# Fitting a nanobody to ribosomal protein bS16

An exposed strand edge poses an awkward chemical problem. Its backbone offers hydrogen bonds, but water already satisfies them, and a binder that displaces the water must also suit the side chains nearby. On small ribosomal subunit protein bS16, those are a mixture of acidic, basic and greasy groups.

Every structure here is predicted, and each verdict on binding comes from scoring a computed interface, with nothing measured.

The target sequence: MVRIRLRRVGAKKKPSYRIVVAPKEAPRDGRFIEILGYYNPRTEPETVEVKLDRAAYWLSVGAQPSEPVARMFRRLNLLDENGRPIPLSQDNAETQSNGDASAVSASAA

The starting nanobody: DVQLVESGGGLVQPGGSLRLSCAASGFTVIDLAMGWFRQAPGKEREFIGAIYGRDRTLRYAVSEWGRFTISRDNSKNTLYLQMNSLRPEDTAVYYCAASERDPKIDAEDWDYWGQGTLVTVSS

Backbone model:
């Protein structure tokens, strides 16, 4: 079982946080599996960054976010009000199904 | 040549919703960082958020997240800003921007800009 939590980085007077995936069974050693993003409360405005596809993957396999991370993920629409994962919408460009959309034209960007 | 064209602005009542679009040409929207800024009367351009990378990395200014959602449609080469629960304080010109580097919150660090689209929220 893995957890998603904030890990403090930076100087004491300038804290920022990484959002990390870590094993539940290693609570105090600081090991982590993957970095999903960061939260910087000291910028103006405050900023949050999240790799959406990676976060959605870990949620789908049962990773448990800490309460601060769960709040962030609800605001990002990665979790619903009950803490359940919300599937990300996919870009439909390669899987066009209606045929009337301009996306079927041969143009590439 | 890189071009960004915003649309979807207009007049809306408080509590309403709008979806802004930014049609991109001269590049593929997954290849650059794409972002939204706004500029209210008498204020500096303010960072709203950005999306970049194949993992759809989102970066938001915390003050607006939950009400505003950034997305992109690779098939239409278009960036979107969905705005809900609009307030009079959201009245501004909204700008689409693109950057060849990691996005920063300062407008001066972005490489390409659209012309802007006006959003007016009035009771």

Residues are numbered sequentially along each chain, not by an antibody scheme. At the start, the binder's CDR2 and the framework after it pair backbone to backbone with the target between E46 and D53. Each design mutates the incumbent, the best design so far, and is compared with it.

1. What does I30R do in CDR1, where the isoleucine has no steady contact with the target? The design scores above the start and becomes the incumbent. R30 forms a salt bridge with target D91, so the gain probably comes from a long, positive side chain reaching an acid that isoleucine cannot use.

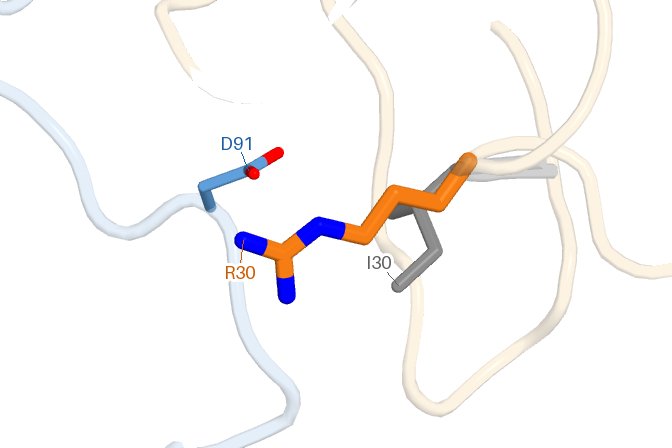
I30R beside target D91, with the old side chain gray, the new one orange and target residues blue. Throughout, dashed lines are the polar contacts of just the one model drawn; the description keeps to bonds found in a majority of the models.

2. How do R56K, T57R and R59H fare together in CDR2? Binder R56 forms a salt bridge with target D53 and lies against L52, L88 and D91, while binder T57 and R59 touch target E49, the arginine through a salt bridge. The design scores far below the incumbent. The model finds no reliable placement for it, so there are no new contacts to read, and no single mutation can be blamed.

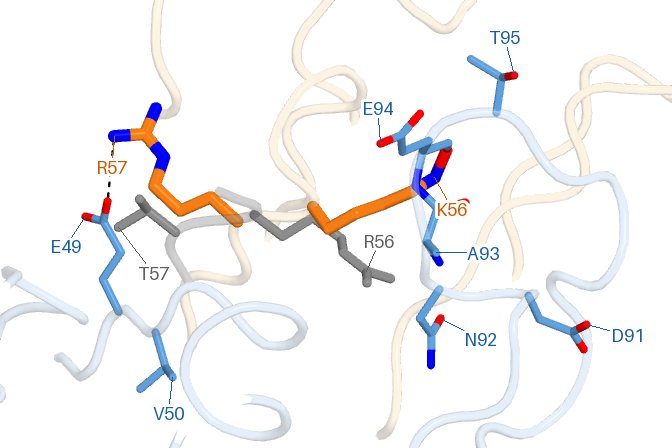
R56K and T57R, with target E49, V50 and D91 through T95.

3. What comes of combining L32Y, Y52R and I105N? Binder L32 has no lasting contact, Y52 hydrogen-bonds to target E49, and I105 in CDR3 rests on target T43. By the model this design is more likely to bind, and all three mutations carry forward. R52 now makes a salt bridge with target E49, N105 hydrogen-bonds to target T47, and Y32 still has no steady partner. Better polar pairing may explain the gain, though the credit cannot be divided.

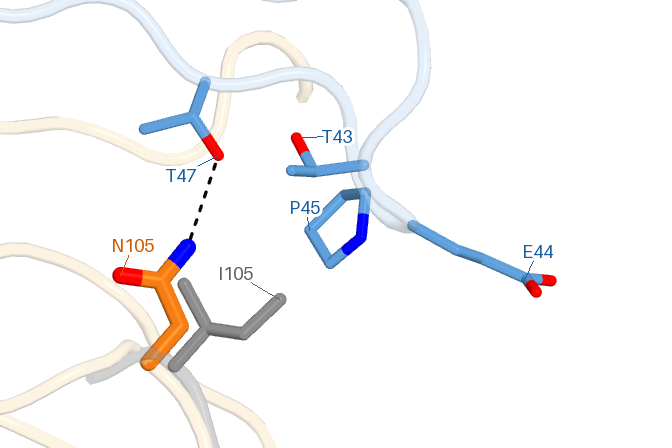
I105N, with target T43, E44, P45 and T47.

4. What happens with R59S, which replaces an arginine that touches target T47 and pairs with the charge of E49? The result falls far below the incumbent. Serine still hydrogen-bonds to E49, but a short, neutral group apparently cannot replace the salt bridge and the packing.

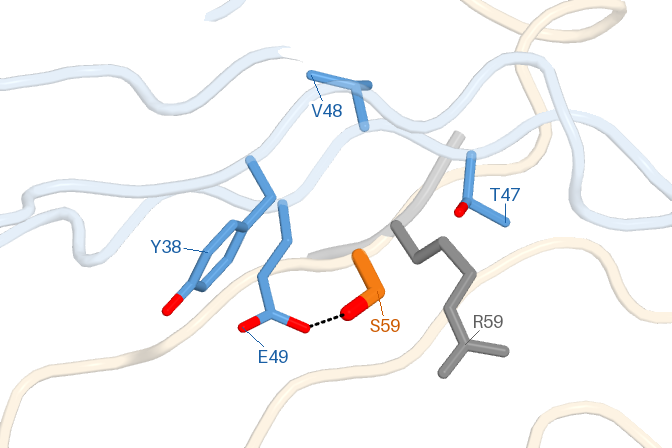
R59S, with target Y38, T47, V48 and E49.

5. Where do R52Y, D55E and R59F lead? Both binder arginines form salt bridges with target E49, while binder D55 leans on target K51 and bonds to the backbone of L52 and D53. This design scores below the incumbent. E55 keeps those contacts and also reaches target R54, but Y52 only hydrogen-bonds to E49, F59 only rests against T47 and E49, and binder R30 loses its bridge to target D91. Leaving E49 without its positive partners is a plausible cost.

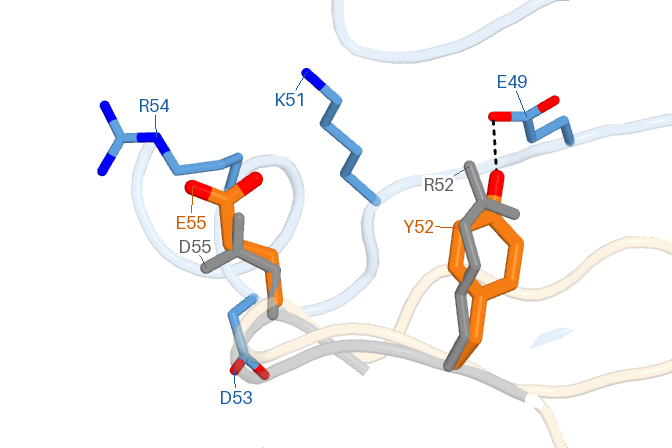
D55E and R52Y, with target E49, K51, D53 and R54.

6. And if R52Y and R59F come with I30R's reversal, R30I? Besides the arginines at target E49, this replaces one that bridges to target D91 and touches A93. The model rates the design far less likely to bind. I30 has no steady contact, Y52 hydrogen-bonds to target E49, and F59 touches only target T47. The combined loss of positive charge probably suits this acidic surface poorly.

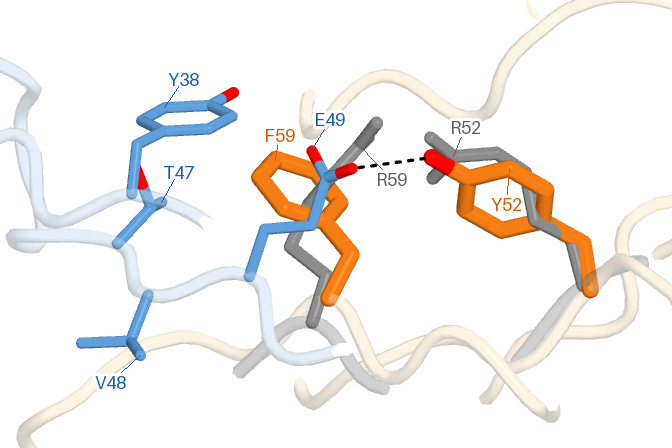
R59F and R52Y, with target Y38, T47, V48 and E49.

7. What does D55E do alone, given the aspartate's contact with target K51 and its backbone bonds to L52 and D53? It scores about level with the incumbent, which stays. E55 keeps the backbone bonds and trades target K51 for target R54, suggesting that either acid can serve here.

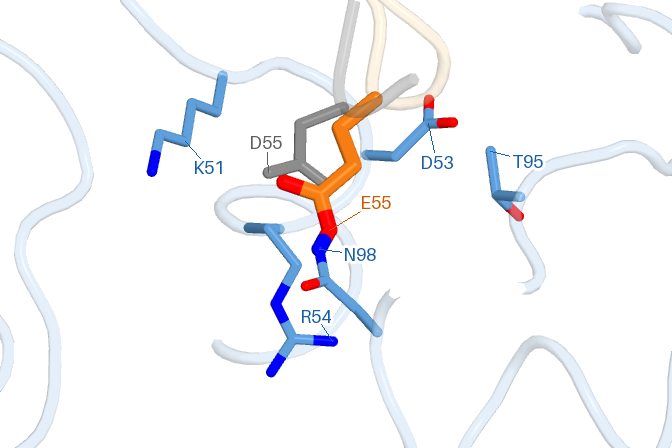
D55E, with target K51, D53, R54, T95 and N98.

8. How about R59F alone, putting a ring where arginine touches target T47 and bridges to E49? The design scores far below the incumbent. F59 touches both residues and binder V62 gains contact with target V48, but the salt bridge is gone, as is binder R30's to target D91. Packing seems no substitute for charge here. The contacts do not clearly explain why design 5, which includes this mutation, suffers less.

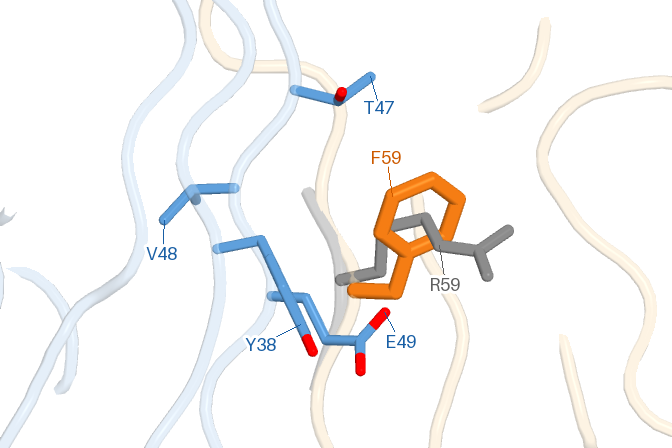
R59F, with target Y38, T47, V48 and E49.

9. What follows from L58H, at a leucine that bonds to the backbone of target V50 and nestles against L52? Binding becomes far less likely, by the model. Histidine keeps both contacts, but binder R56 comes off the side of target L52 and binder R30 loses its bridge to D91. A polar ring may fit badly beside this greasy patch and unsettle its neighbours.

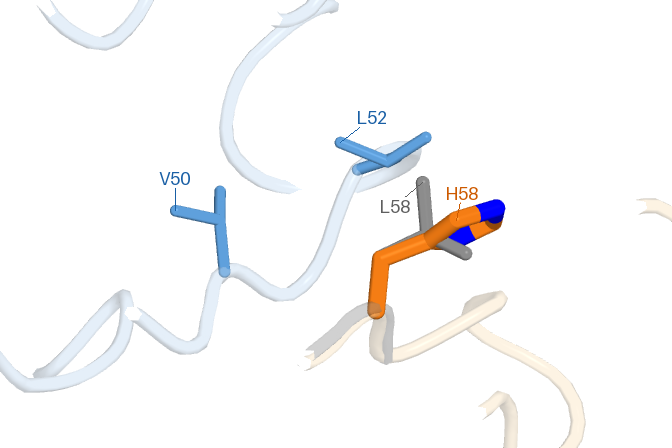
L58H, with target V50 and L52 and the old binder laid onto the new pose.

10. What is the effect of R59D, reversing the charge of the arginine that meets target T47 and E49? This design lands far below the incumbent. No trustworthy pose emerges, but repulsion between the aspartate and E49 is a reasonable guess.

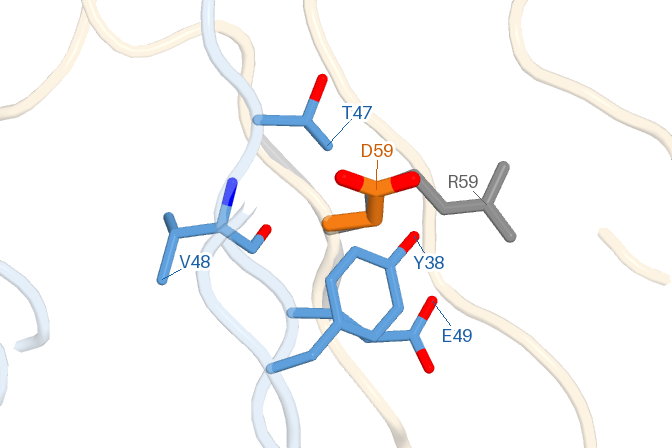
R59D laid onto the earlier design's pose, with target Y38, T47, V48 and E49.

11. How does R56K fare by itself? The arginine bridges to target D53, hydrogen-bonds to the backbone of L52 and S89, and lies against L88 and D91. Lysine scores far below it. K56 still touches target L52 and D53 but loses the salt bridge and the contacts with the L88 to D91 loop, and binder R30 and R72 lose their bridges to D91. Charge alone seems insufficient without arginine's broad, hydrogen-bonding tip.

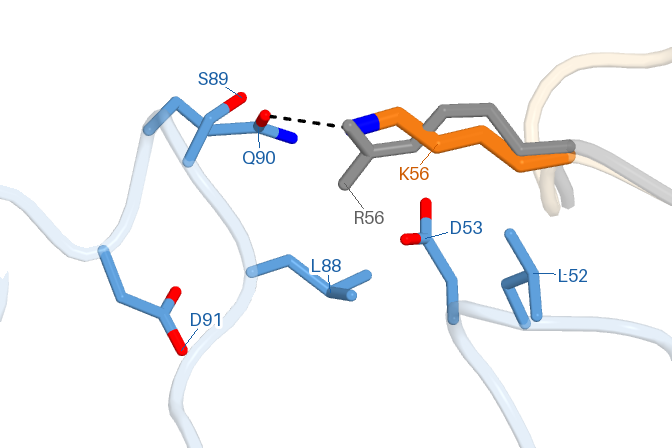
R56K, with target L52, D53 and L88 through D91.

12. What about R56H, at the same arginine spanning target D53 and that loop? By the model, the design is far less likely to bind. The pose shifts, H56 keeps only its backbone bond to target L52, and binder R30 and R72 again lose D91. Histidine is probably too short, and too seldom charged, to do the same job.

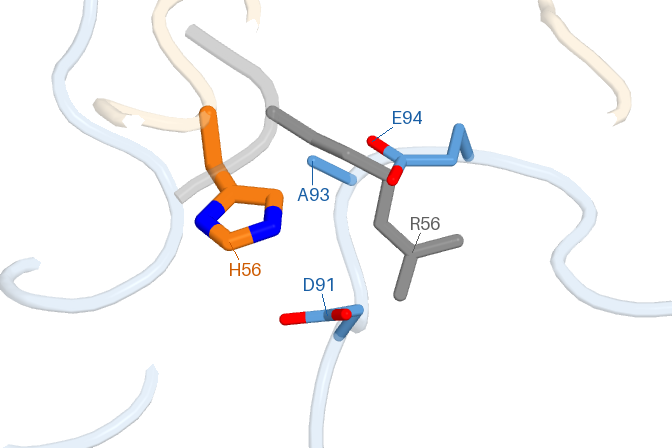
R56H, with target D91, A93 and E94 and the old binder laid onto the new pose.

13. What does L58V do to the position that pairs with target V50 and rests on L52? The design scores above the incumbent and replaces it. Valine keeps both contacts, so they do not explain the gain, though its preference for strand conformations may help. Binder R30 loses its bridge to target D91 here too, so that loss alone is unlikely to explain the earlier drops.

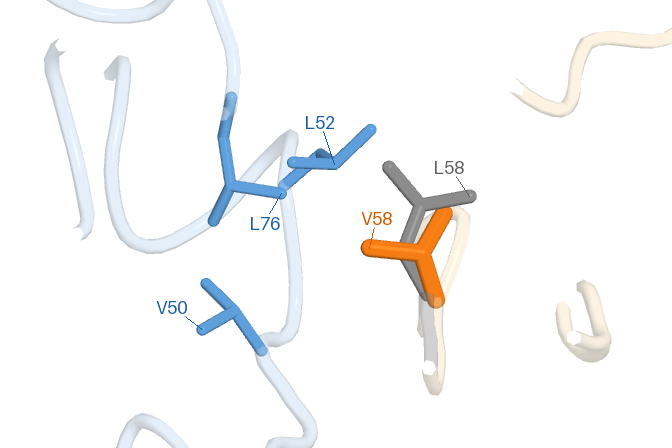
L58V, with target V50, L52 and L76.

14. How does R56S fare, now that the arginine bridges to both target D53 and D91? It scores far below the new incumbent. Serine retains only the backbone bond to target L52, while binder R72 and N74 lose their bonds to D91. The arginine may help hold that target loop where the framework can reach it.

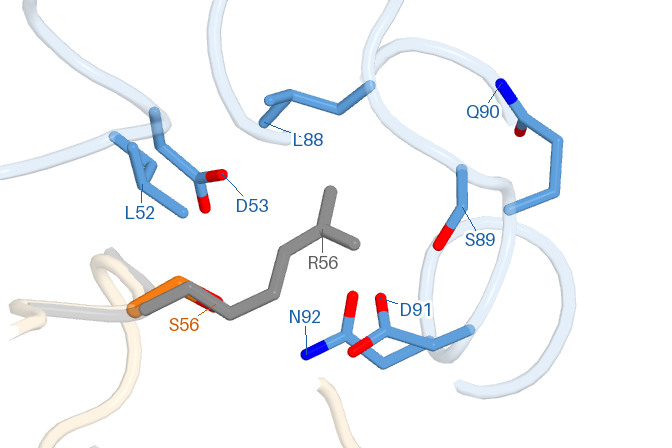
R56S, with target L52, D53 and L88 through N92.

15. What happens with R54W, at a binder arginine in CDR2 that only grazes target D53? The model makes binding far less likely. W54 finds no steady contact, the pose moves, and binder D55 loses target K51 and its backbone bonds to L52 and D53. The bulky ring, or the lost charge, may disturb how CDR2 sits.

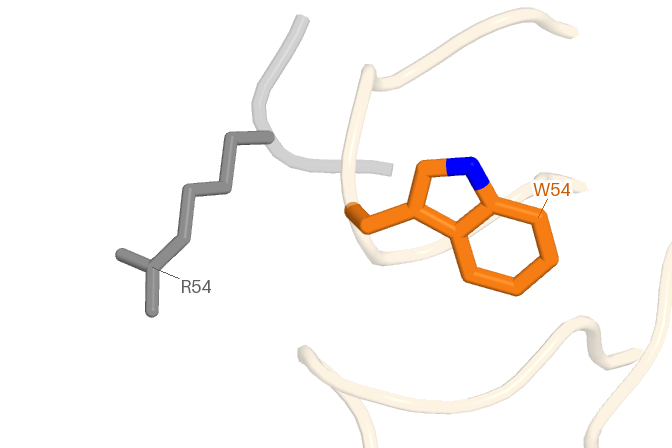
R54W, with the old binder laid onto the new pose and no target residue close enough to draw.

16. What does R56H do with V58 in place, where the arginine engages target D53 and the L88 to D91 loop? The design scores below the incumbent, a milder drop than in design 12. H56 keeps its contacts with target L52 and hydrogen-bonds to D53, which may soften the loss, but it misses the loop, and binder N74 loses its hydrogen bond to D91.

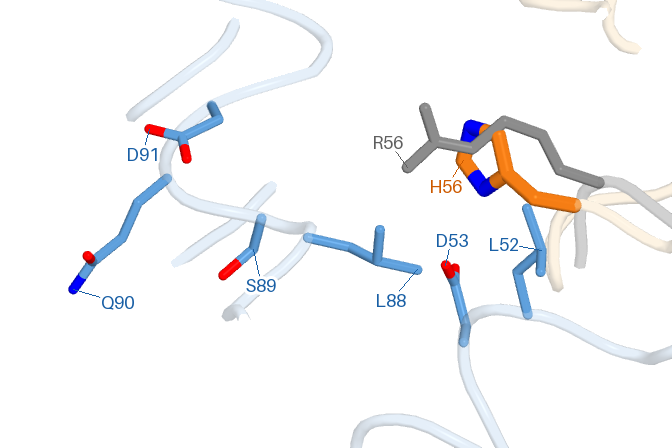
R56H, with target L52, D53 and L88 through D91.

The best overall is design 13, which carries I30R, L32Y, Y52R, L58V and I105N. It scores far above the start, and its interface is predicted with confidence.

Its sequence: DVQLVESGGGLVQPGGSLRLSCAASGFTVRDYAMGWFRQAPGKEREFIGAIRGRDRTVRYAVSEWGRFTISRDNSKNTLYLQMNSLRPEDTAVYYCAASERDPKNDAEDWDYWGQGTLVTVSS

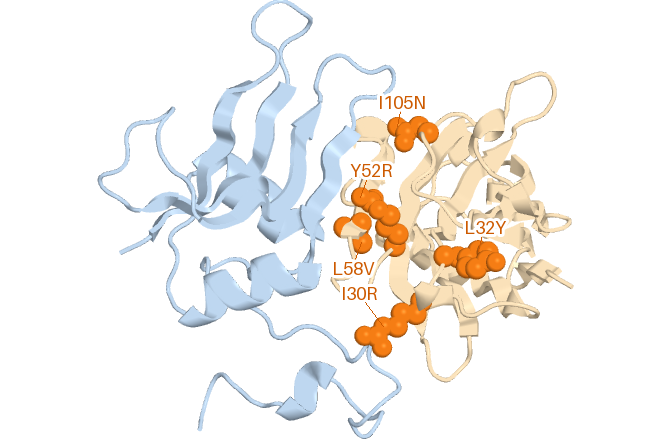
The whole final complex, with the target pale blue, the binder pale orange and side chains that differ from the start as orange spheres.

The predictions favor a binder that pairs with the target's strand edge, through the backbone of binder D55, R56, V58, Y60 and V62, and meets the surrounding acids with arginines. Binder position 56 needs arginine to span target D53 and the loop around D91, and position 59 needs it for target E49. Binder R52 joins in at E49, although its contribution is never isolated, and binder R30 reaches the acidic loop, at target E94 in the final model.

At binder position 58 the model prefers a compact hydrophobic side chain, while position 55 accepts either acid. The framework adds contacts that no mutation tests: W65 lies against target V48, M72, R75 and L76, and binder R72 and N74 hold target D91. The changes to avoid, by these predictions, are neutral or acidic residues at 59, shorter substitutes at 56 (even lysine), histidine at 58, and tryptophan at 54, however little that position seems to touch.